Target, a CmcI family methyltransferase from Pseudomonadota (possibly a single domain): KPDLIIETGIAHGGSVIMNASLLALLDYCDAQSEGGLLDPSKPKRRVVAVDIDIRSHNRDAIVAHPLAGRIQMIQGSSIDPEVVKQVKTA

Starting nanobody (VHH): EVQLVESGGGLVQAGGSLRLSCAASGFISSFPIDTWYRQAPGKEREWVAAILSGGPTMYADSVKGRFTISRDNSKNTVYLQMNSLKPEDTAVYYCNVFQFFPGGRAGNYWGQGTQVTVSS

Predicted starting complex, target first:
């Protein structure tokens, strides 16, 4: 039951959206177990997606998605130390 | 406004099966979370199974392997297939829809419930 999923490669966003959906479901179930309701503006579980080439139309589609608040996109190589640092602070 | 109508409850003997349906009317976004809950007399309501449109599912431990949640998007209907039923599954089963909207907004809707009674 991960709190964070890290992906490499965004392409058209299918995998990122599927993982964000799973994390949203986990947050929903946690909230219900505590007698509350999920706050979609304050995600606890998130996806961090790293891609060396994030094309603008794919970025725009992800930003417009209802689950966008739990997705962070980082452009760069997954072996670049600067990118690794950004992922660790995400 | 979203209205939810549960159906498919009834009396069944232990070991039997039932299929519950939850039909939604009104606007459903492309990203609902559909949840079945149940409440037995004198007990707190508990979640049973959930599915997010797009496929992820979760089940309570007490029903895992026996119950299956599914969704037919063309009918805006969620199903709960209940197999190998036990007297402990006796409860009113409620359907819930939680919807995500852009901008951090949500809608949350409940059905009226359908009774499931499992006799030994």
């Amino acid at each position: 039951k991960p709190d964070l999923i890290i992906e490499t490669g965004i392409a058209h966003g299918g995998s990122v959206i599927m993982n964000a959906s799973l994390l949203a479901l986990l947050d929903y179930c946690d909230a219900q177990s505590e007698g509350g309701l999920l706050d979609p503006s304050k995600p606890k579980r998130r996806v961090v997606a790293v891609d060396i080439d994030i094309r603008s139309h794919n970025r725009d589609a992800i930003v417009a998605h209802p689950l966008a608040g739990r997705i962070q996109m980082i452009q760069g190589s997954s072996i670049d130390p600067e990118v690794v640092k950004q992922v660790k602070t995400a | 406004e979203v209205q939810l109508v549960e159906s498919g409850g009834g009396l069944v003997q232990a070991g039997g099966s039932l299929r519950l349906s939850c039909a939604a009317s009104g606007f459903i976004s492309s990203f609902p979370i559909d949840t079945w809950y149940r409440q037995a007399p004198g007990k707190e309501r508990e979640w049973v199974a959930a599915i997010l449109s797009g496929g992820p599912t979760m089940y309570a431990d007490s029903v895992k392997g026996r119950f299956t949640i599914s969704r037919d998007n063309s009918k805006n209907t969620v199903y709960l297939q209940m197999n190998s039923l036990k007297p402990e599954d006796t409860a009113v089963y409620y359907c819930n829809v939680f919807q995500f909207f852009p901008g951090g907004r949500a809608g949350n809707y409940w059905g009226q419930g359908t009774q499931v009674t499992v006799s030994s």

The site is largely hydrophobic. A target helix presents Ser21, Leu22, Leu25, Leu26, Tyr28, Cys29 and Gln32, and nearby loops add Leu37, Leu38, Pro40, His65, Pro66 and Leu67. Numbering runs sequentially along each chain, not by an antibody scheme.

All structures and binding outcomes here are computed predictions, not measurements. Each mutant is made from, and compared with, the working design, meaning the best so far.

Binder Met58, in CDR2, rests against target Leu25, Leu26 and Cys29. Does M58K do anything to binding?

Result: Yes, it is predicted to weaken it, and the mutant has no reliable bound structure. A charge introduced on its own may suit this nonpolar patch poorly.

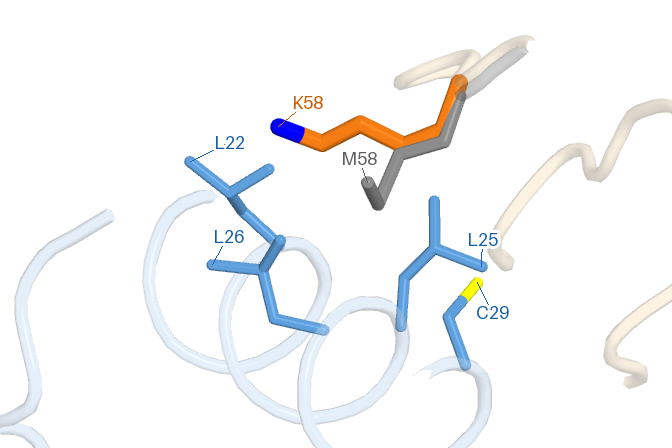
M58K overlaid on the earlier pose near target Leu25, Leu26 and Cys29, with the old side chain gray, the new one orange and target residues blue. Only one of the repeated predictions is pictured each time, with dashes for its possible hydrogen bonds; only those that persist from model to model count as bonds in the text.

Binder Thr35, in CDR1, touches target Tyr28 and hydrogen-bonds to it. Does T35Y enhance affinity over the working design?

Result: No, predicted affinity is diminished, and the binding mode is uncertain. Tyrosine keeps a hydroxyl but is probably too long to reproduce that bond.

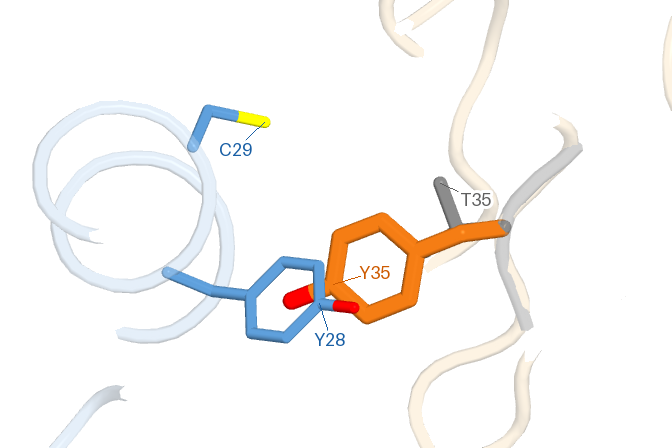
T35Y overlaid on the earlier pose near target Tyr28 and Cys29.

Binder Phe31, in CDR1, contacts target Ile17, His65 and Leu67. Does F31G improve recognition of the target?

Result: No, modelled recognition worsens, with no dependable placement. Glycine leaves no side chain to cover the patch and may loosen the loop.

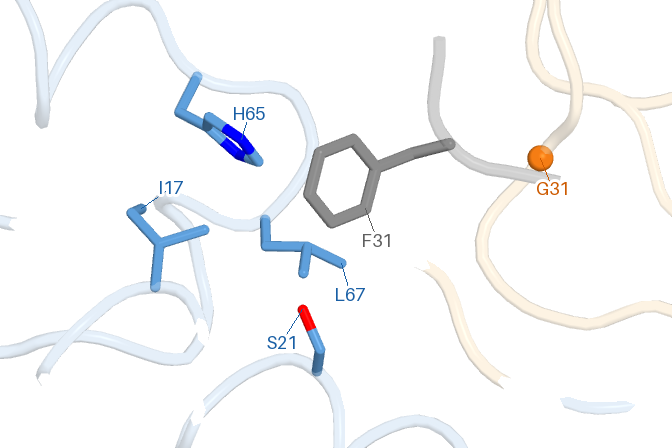
F31G overlaid on the earlier pose near target Ile17, His65 and Leu67.

Binder Pro56, in CDR2, sits against target Ser21 and Leu22. Is the P56R mutant the better binder?

Result: No, it is predicted to be worse, and its contacts are unresolved. Losing proline's rigidity and adding charge beside a leucine could both hurt.

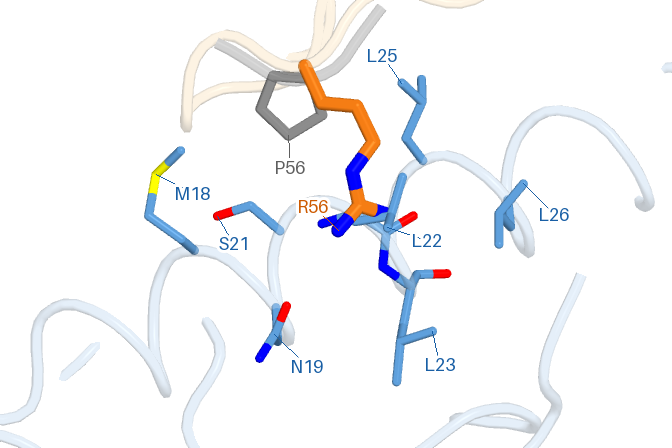
P56R overlaid on the earlier pose near target Met18, Ser21 and Leu22.

T35F replaces the binder threonine that hydrogen-bonds to target Tyr28. Good or bad for binding?

Result: Predicted binding drops, and no convincing complex forms. Phenylalanine and tyrosine both lose here, which suggests too little room for a ring.

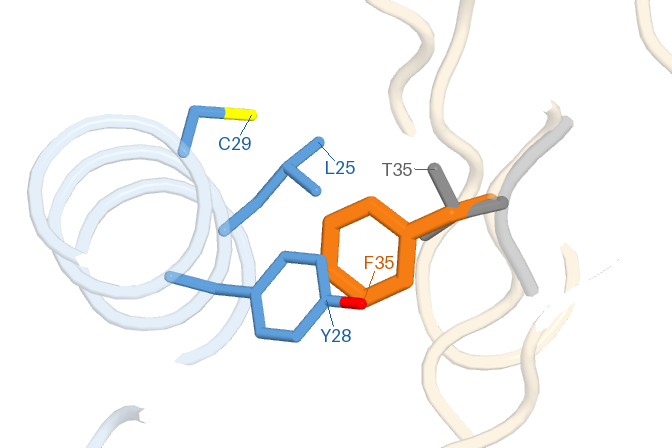
T35F overlaid on the earlier pose near target Leu25, Tyr28 and Cys29.

P56Q puts glutamine where the binder's proline meets target Ser21 and Leu22. Does it affect binding at all?

Result: Yes, it weakens predicted binding and leaves the pose in doubt. Glutamine is neutral, so charge alone is unlikely to explain the losses at this position.

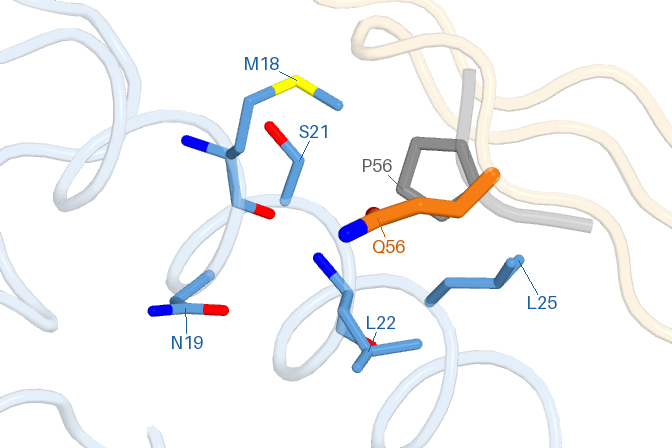
P56Q overlaid on the earlier pose near target Ser21, Leu22 and Leu25.

Binder Ile33 (CDR1) lies against target Leu25 and Tyr28, while Gly54 (CDR2) grazes target Met18 and Arg105 (CDR3) grazes target Pro40. Do I33M, G54S and R105I together enhance affinity?

Result: No, computed affinity is diminished, with no trustworthy pose. Disturbed packing at position 33 is plausible, but no single substitution can be blamed.

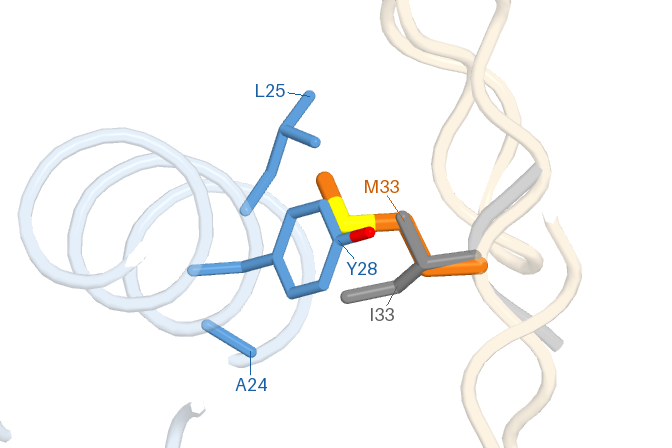
I33M overlaid on the earlier pose near target Ala24, Leu25 and Tyr28.

F31T puts a small polar residue in place of the binder ring touching target Ile17, His65 and Leu67. Does recognition improve?

Result: No, it is predicted to worsen, and the new contacts are uncertain. Threonine's hydroxyl may be costly to bury against this mostly nonpolar surface.

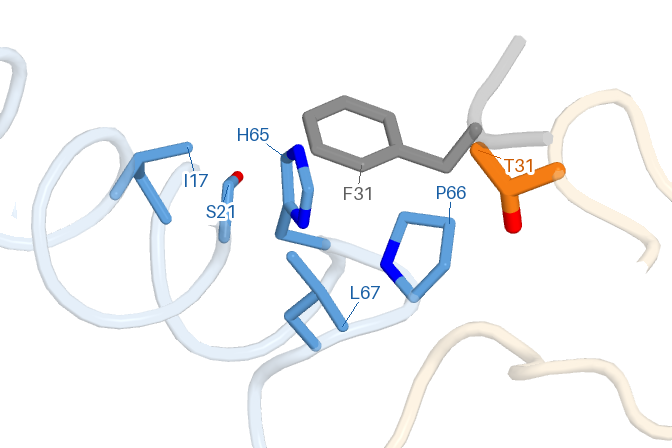
F31T near target Ile17, His65, Pro66 and Leu67.

Binder Asn108, in CDR3, leans on target Leu37. Is the N108F mutant the better binder?

Result: No, it is predicted to be worse and cannot be placed reliably. A neighbouring leucine does not guarantee room for a large hydrophobic ring, so crowding is one possibility.

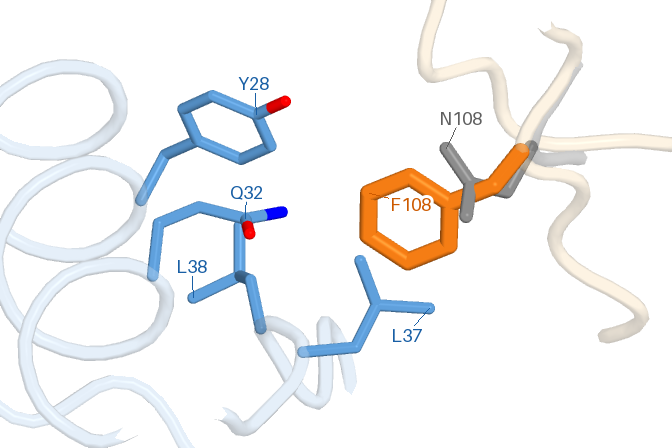
N108F overlaid on the earlier pose near target Tyr28, Gln32 and Leu37.

In the binder's CDR3, Phe98 contacts target Tyr28, Leu37 and Leu38. Phe100 reaches target Ala24, Leu38, Pro40, Pro66 and Leu67, and Ala106 meets target Pro40. Are F98V, F100R and A106N together good or bad for binding?

Result: Expected binding drops, with no settled pose. Removing both rings probably strips away hydrophobic packing, though the three effects cannot be separated.

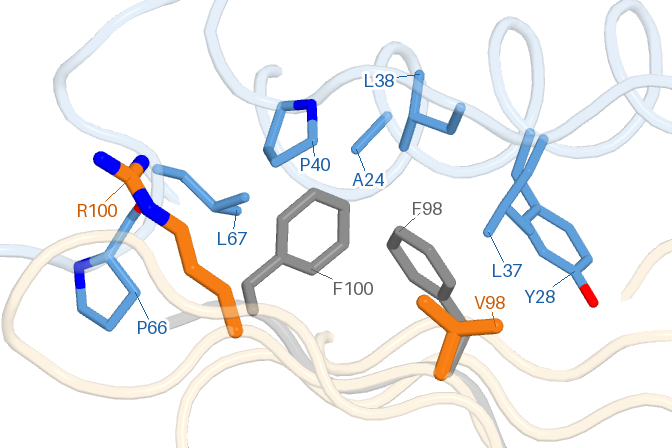
F100R and F98V overlaid on the earlier pose near target Tyr28, Leu38, Pro40 and Leu67.

F31V swaps the binder ring on target Ile17, His65 and Leu67 for a short, branched side chain. Does it change binding?

Result: Yes, it greatly strengthens predicted binding, and this mutant becomes the working design. Val31 settles against target Pro66 and Leu67. Threonine has nearly the same shape yet loses, so the position seems to favor something both compact and nonpolar.

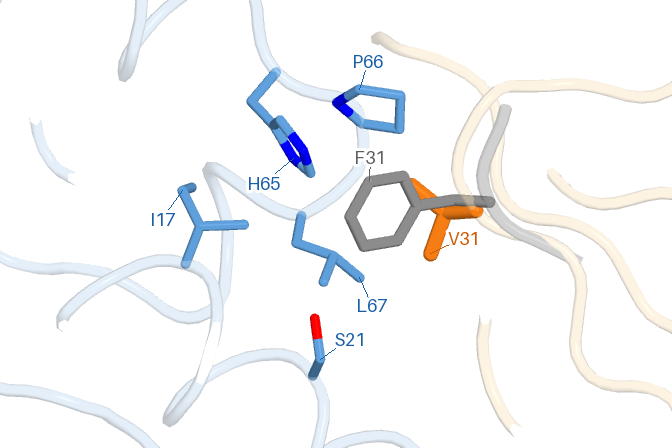
F31V near target Ile17, His65, Pro66 and Leu67.

Binder Ala50 (CDR2) brushes target Leu25 and Cys29. In CDR3, Pro102 rests on target Pro66 and Arg105 skims target Pro40. Do A50T, P102R and R105H enhance affinity over the working design?

Result: No, predicted affinity falls sharply, and no credible complex emerges. Crowding at position 50 or a reshaped CDR3 could contribute, but neither is isolated.

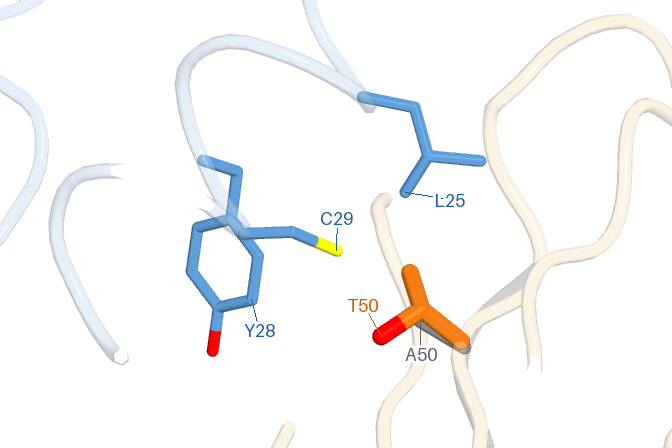
A50T overlaid on the earlier pose near target Leu25, Tyr28 and Cys29.

In the working design, binder Pro56 touches target Ser21, Leu22 and Leu25. Does P56L improve recognition?

Result: No, modelled recognition worsens. Leu56 keeps only target Leu22, suggesting that proline fits the helix better in this version of the loop.

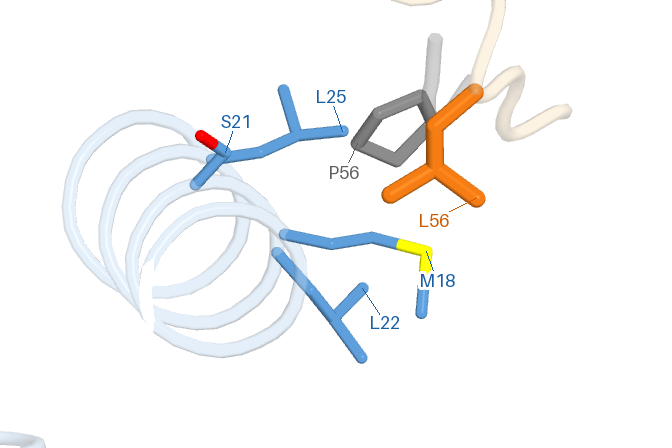
P56L near target Met18, Ser21, Leu22 and Leu25.

Binder Gly104, in CDR3, makes only glancing contact with target Pro40 and Ser41. Is the G104N mutant the better binder?

Result: Yes, it is predicted to be better, and G104N joins F31V in the working design. Asn104 lies against target Ser41, where a small polar side chain plausibly suits the interface's edge.

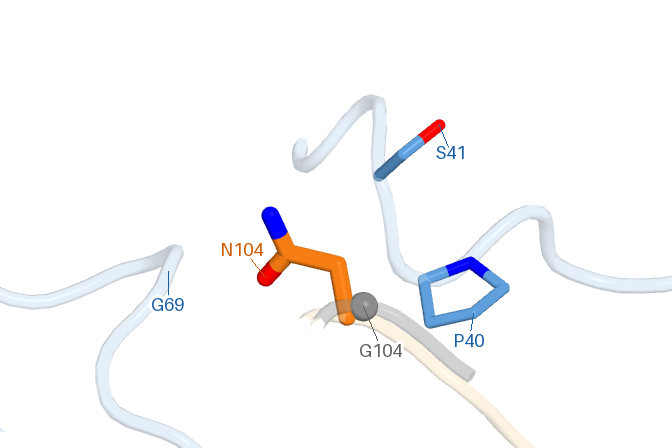
G104N near target Pro40, Ser41 and Gly69.

In the binder's CDR2, Gly55 has no consistent partner, Pro56 touches target Ser21, Leu22 and Leu25, and Met58 touches target Leu25, Leu26 and Cys29. Are G55I, P56L and M58K together good or bad for binding?

Result: Predicted affinity rises, and all three are carried forward. Leu56 spans target Met18, Ser21 and Leu22, while Lys58 meets target Leu26 and Cys29, probably through its hydrocarbon stem. Binder framework residue Trp47 gains a hydrogen bond to target Ser33.

P56L and M58K each lose alone in earlier designs, so context evidently matters. Ile55 still has no steady partner on the target. It may reshape the loop, but the contacts do not establish this.

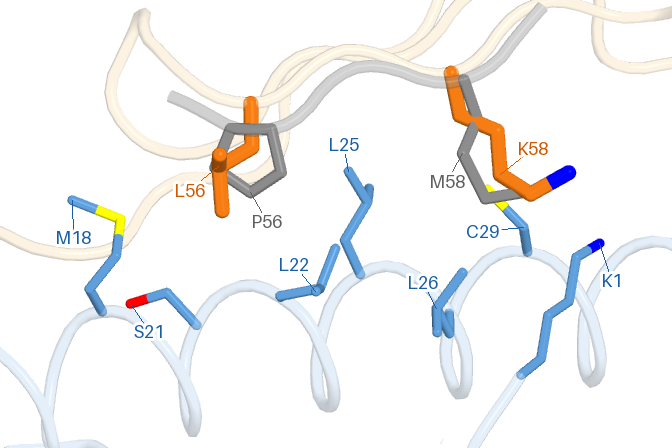
P56L and M58K near target Met18, Ser21, Leu22, Leu26 and Cys29.

Binder Leu52 (CDR2) contacts target Ser21 and Leu25, Phe98 contacts target Tyr28, Leu37 and Leu38, and Pro102 contacts target Pro66. Do L52F, F98Y and P102S together alter binding?

Result: Yes, they are predicted to weaken it. Phe52 adds target Ala24 and Leu67, and Tyr98 keeps its partners while hydrogen-bonding to the target's Leu38 backbone. Ser102 bonds to the target's Ala64 backbone. However, binder positions 100 and 102 both lose their hold on target Pro66, which may outweigh the gains.

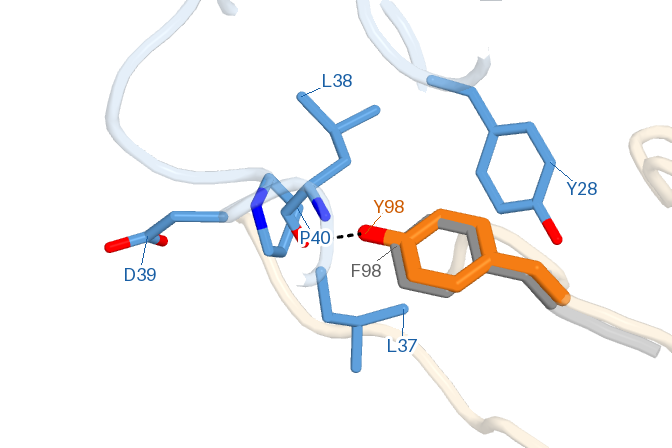
F98Y near target Tyr28, Leu37 and Leu38.

Binder Thr35 still touches and hydrogen-bonds to target Tyr28. Does T35F enhance affinity in the present working design?

Result: No, predicted affinity is greatly diminished, with no reliable pose. The substitutions elsewhere apparently do nothing to make room for a ring here.

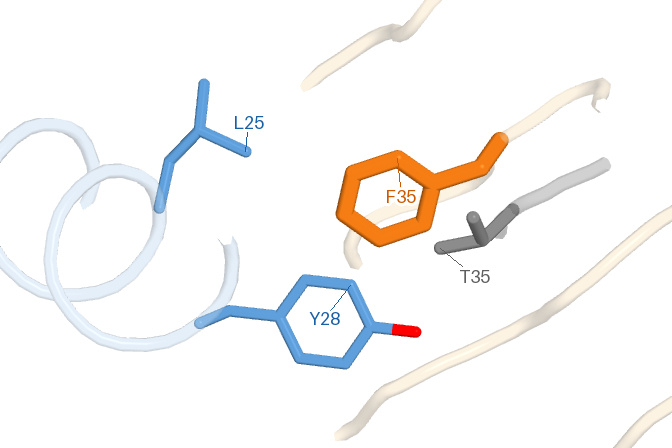
T35F overlaid on the earlier pose near target Leu25 and Tyr28.

The best design carries F31V, G55I, P56L, M58K and G104N. Its interface is modelled with confidence, and it is predicted to bind far better than the starting nanobody.

Final sequence: EVQLVESGGGLVQAGGSLRLSCAASGFISSVPIDTWYRQAPGKEREWVAAILSGILTKYADSVKGRFTISRDNSKNTVYLQMNSLKPEDTAVYYCNVFQFFPGNRAGNYWGQGTQVTVSS

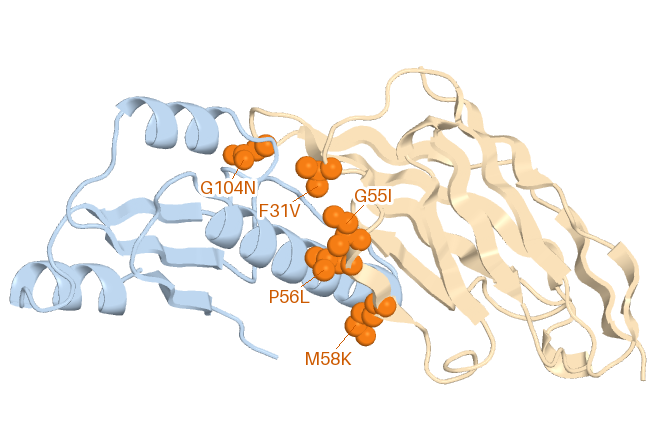
The whole final complex, with the target pale blue, the binder pale orange and side chains that differ from the start as orange spheres.

The predictions favor a binder that covers this target's hydrophobic surface while hydrogen-bonding to its Tyr28. Binder Thr35, Tyr37 and Asn96 supply those bonds, and Tyr37 also bonds to target Gln32. The binder's nonpolar Ile33, Trp47 and Leu52 line the helix, while its aromatic Phe98 and Phe100 bridge to the target's loops. Target Pro66 appears worth keeping covered, here by binder Val31, Phe100 and Pro102.

On the binder, the clearest predicted gain comes from compact, nonpolar valine at 31, followed by polar asparagine at 104. Ile55, Leu56 and Lys58 are favored as a set, whereas every lone replacement tried for Pro56 or Met58 loses. The predictions disfavor rings at 35, phenylalanine at 108, and glycine or threonine at 31. They also caution against disturbing Ile33, Phe98, Phe100 or Pro102, although that evidence comes only from combined substitutions.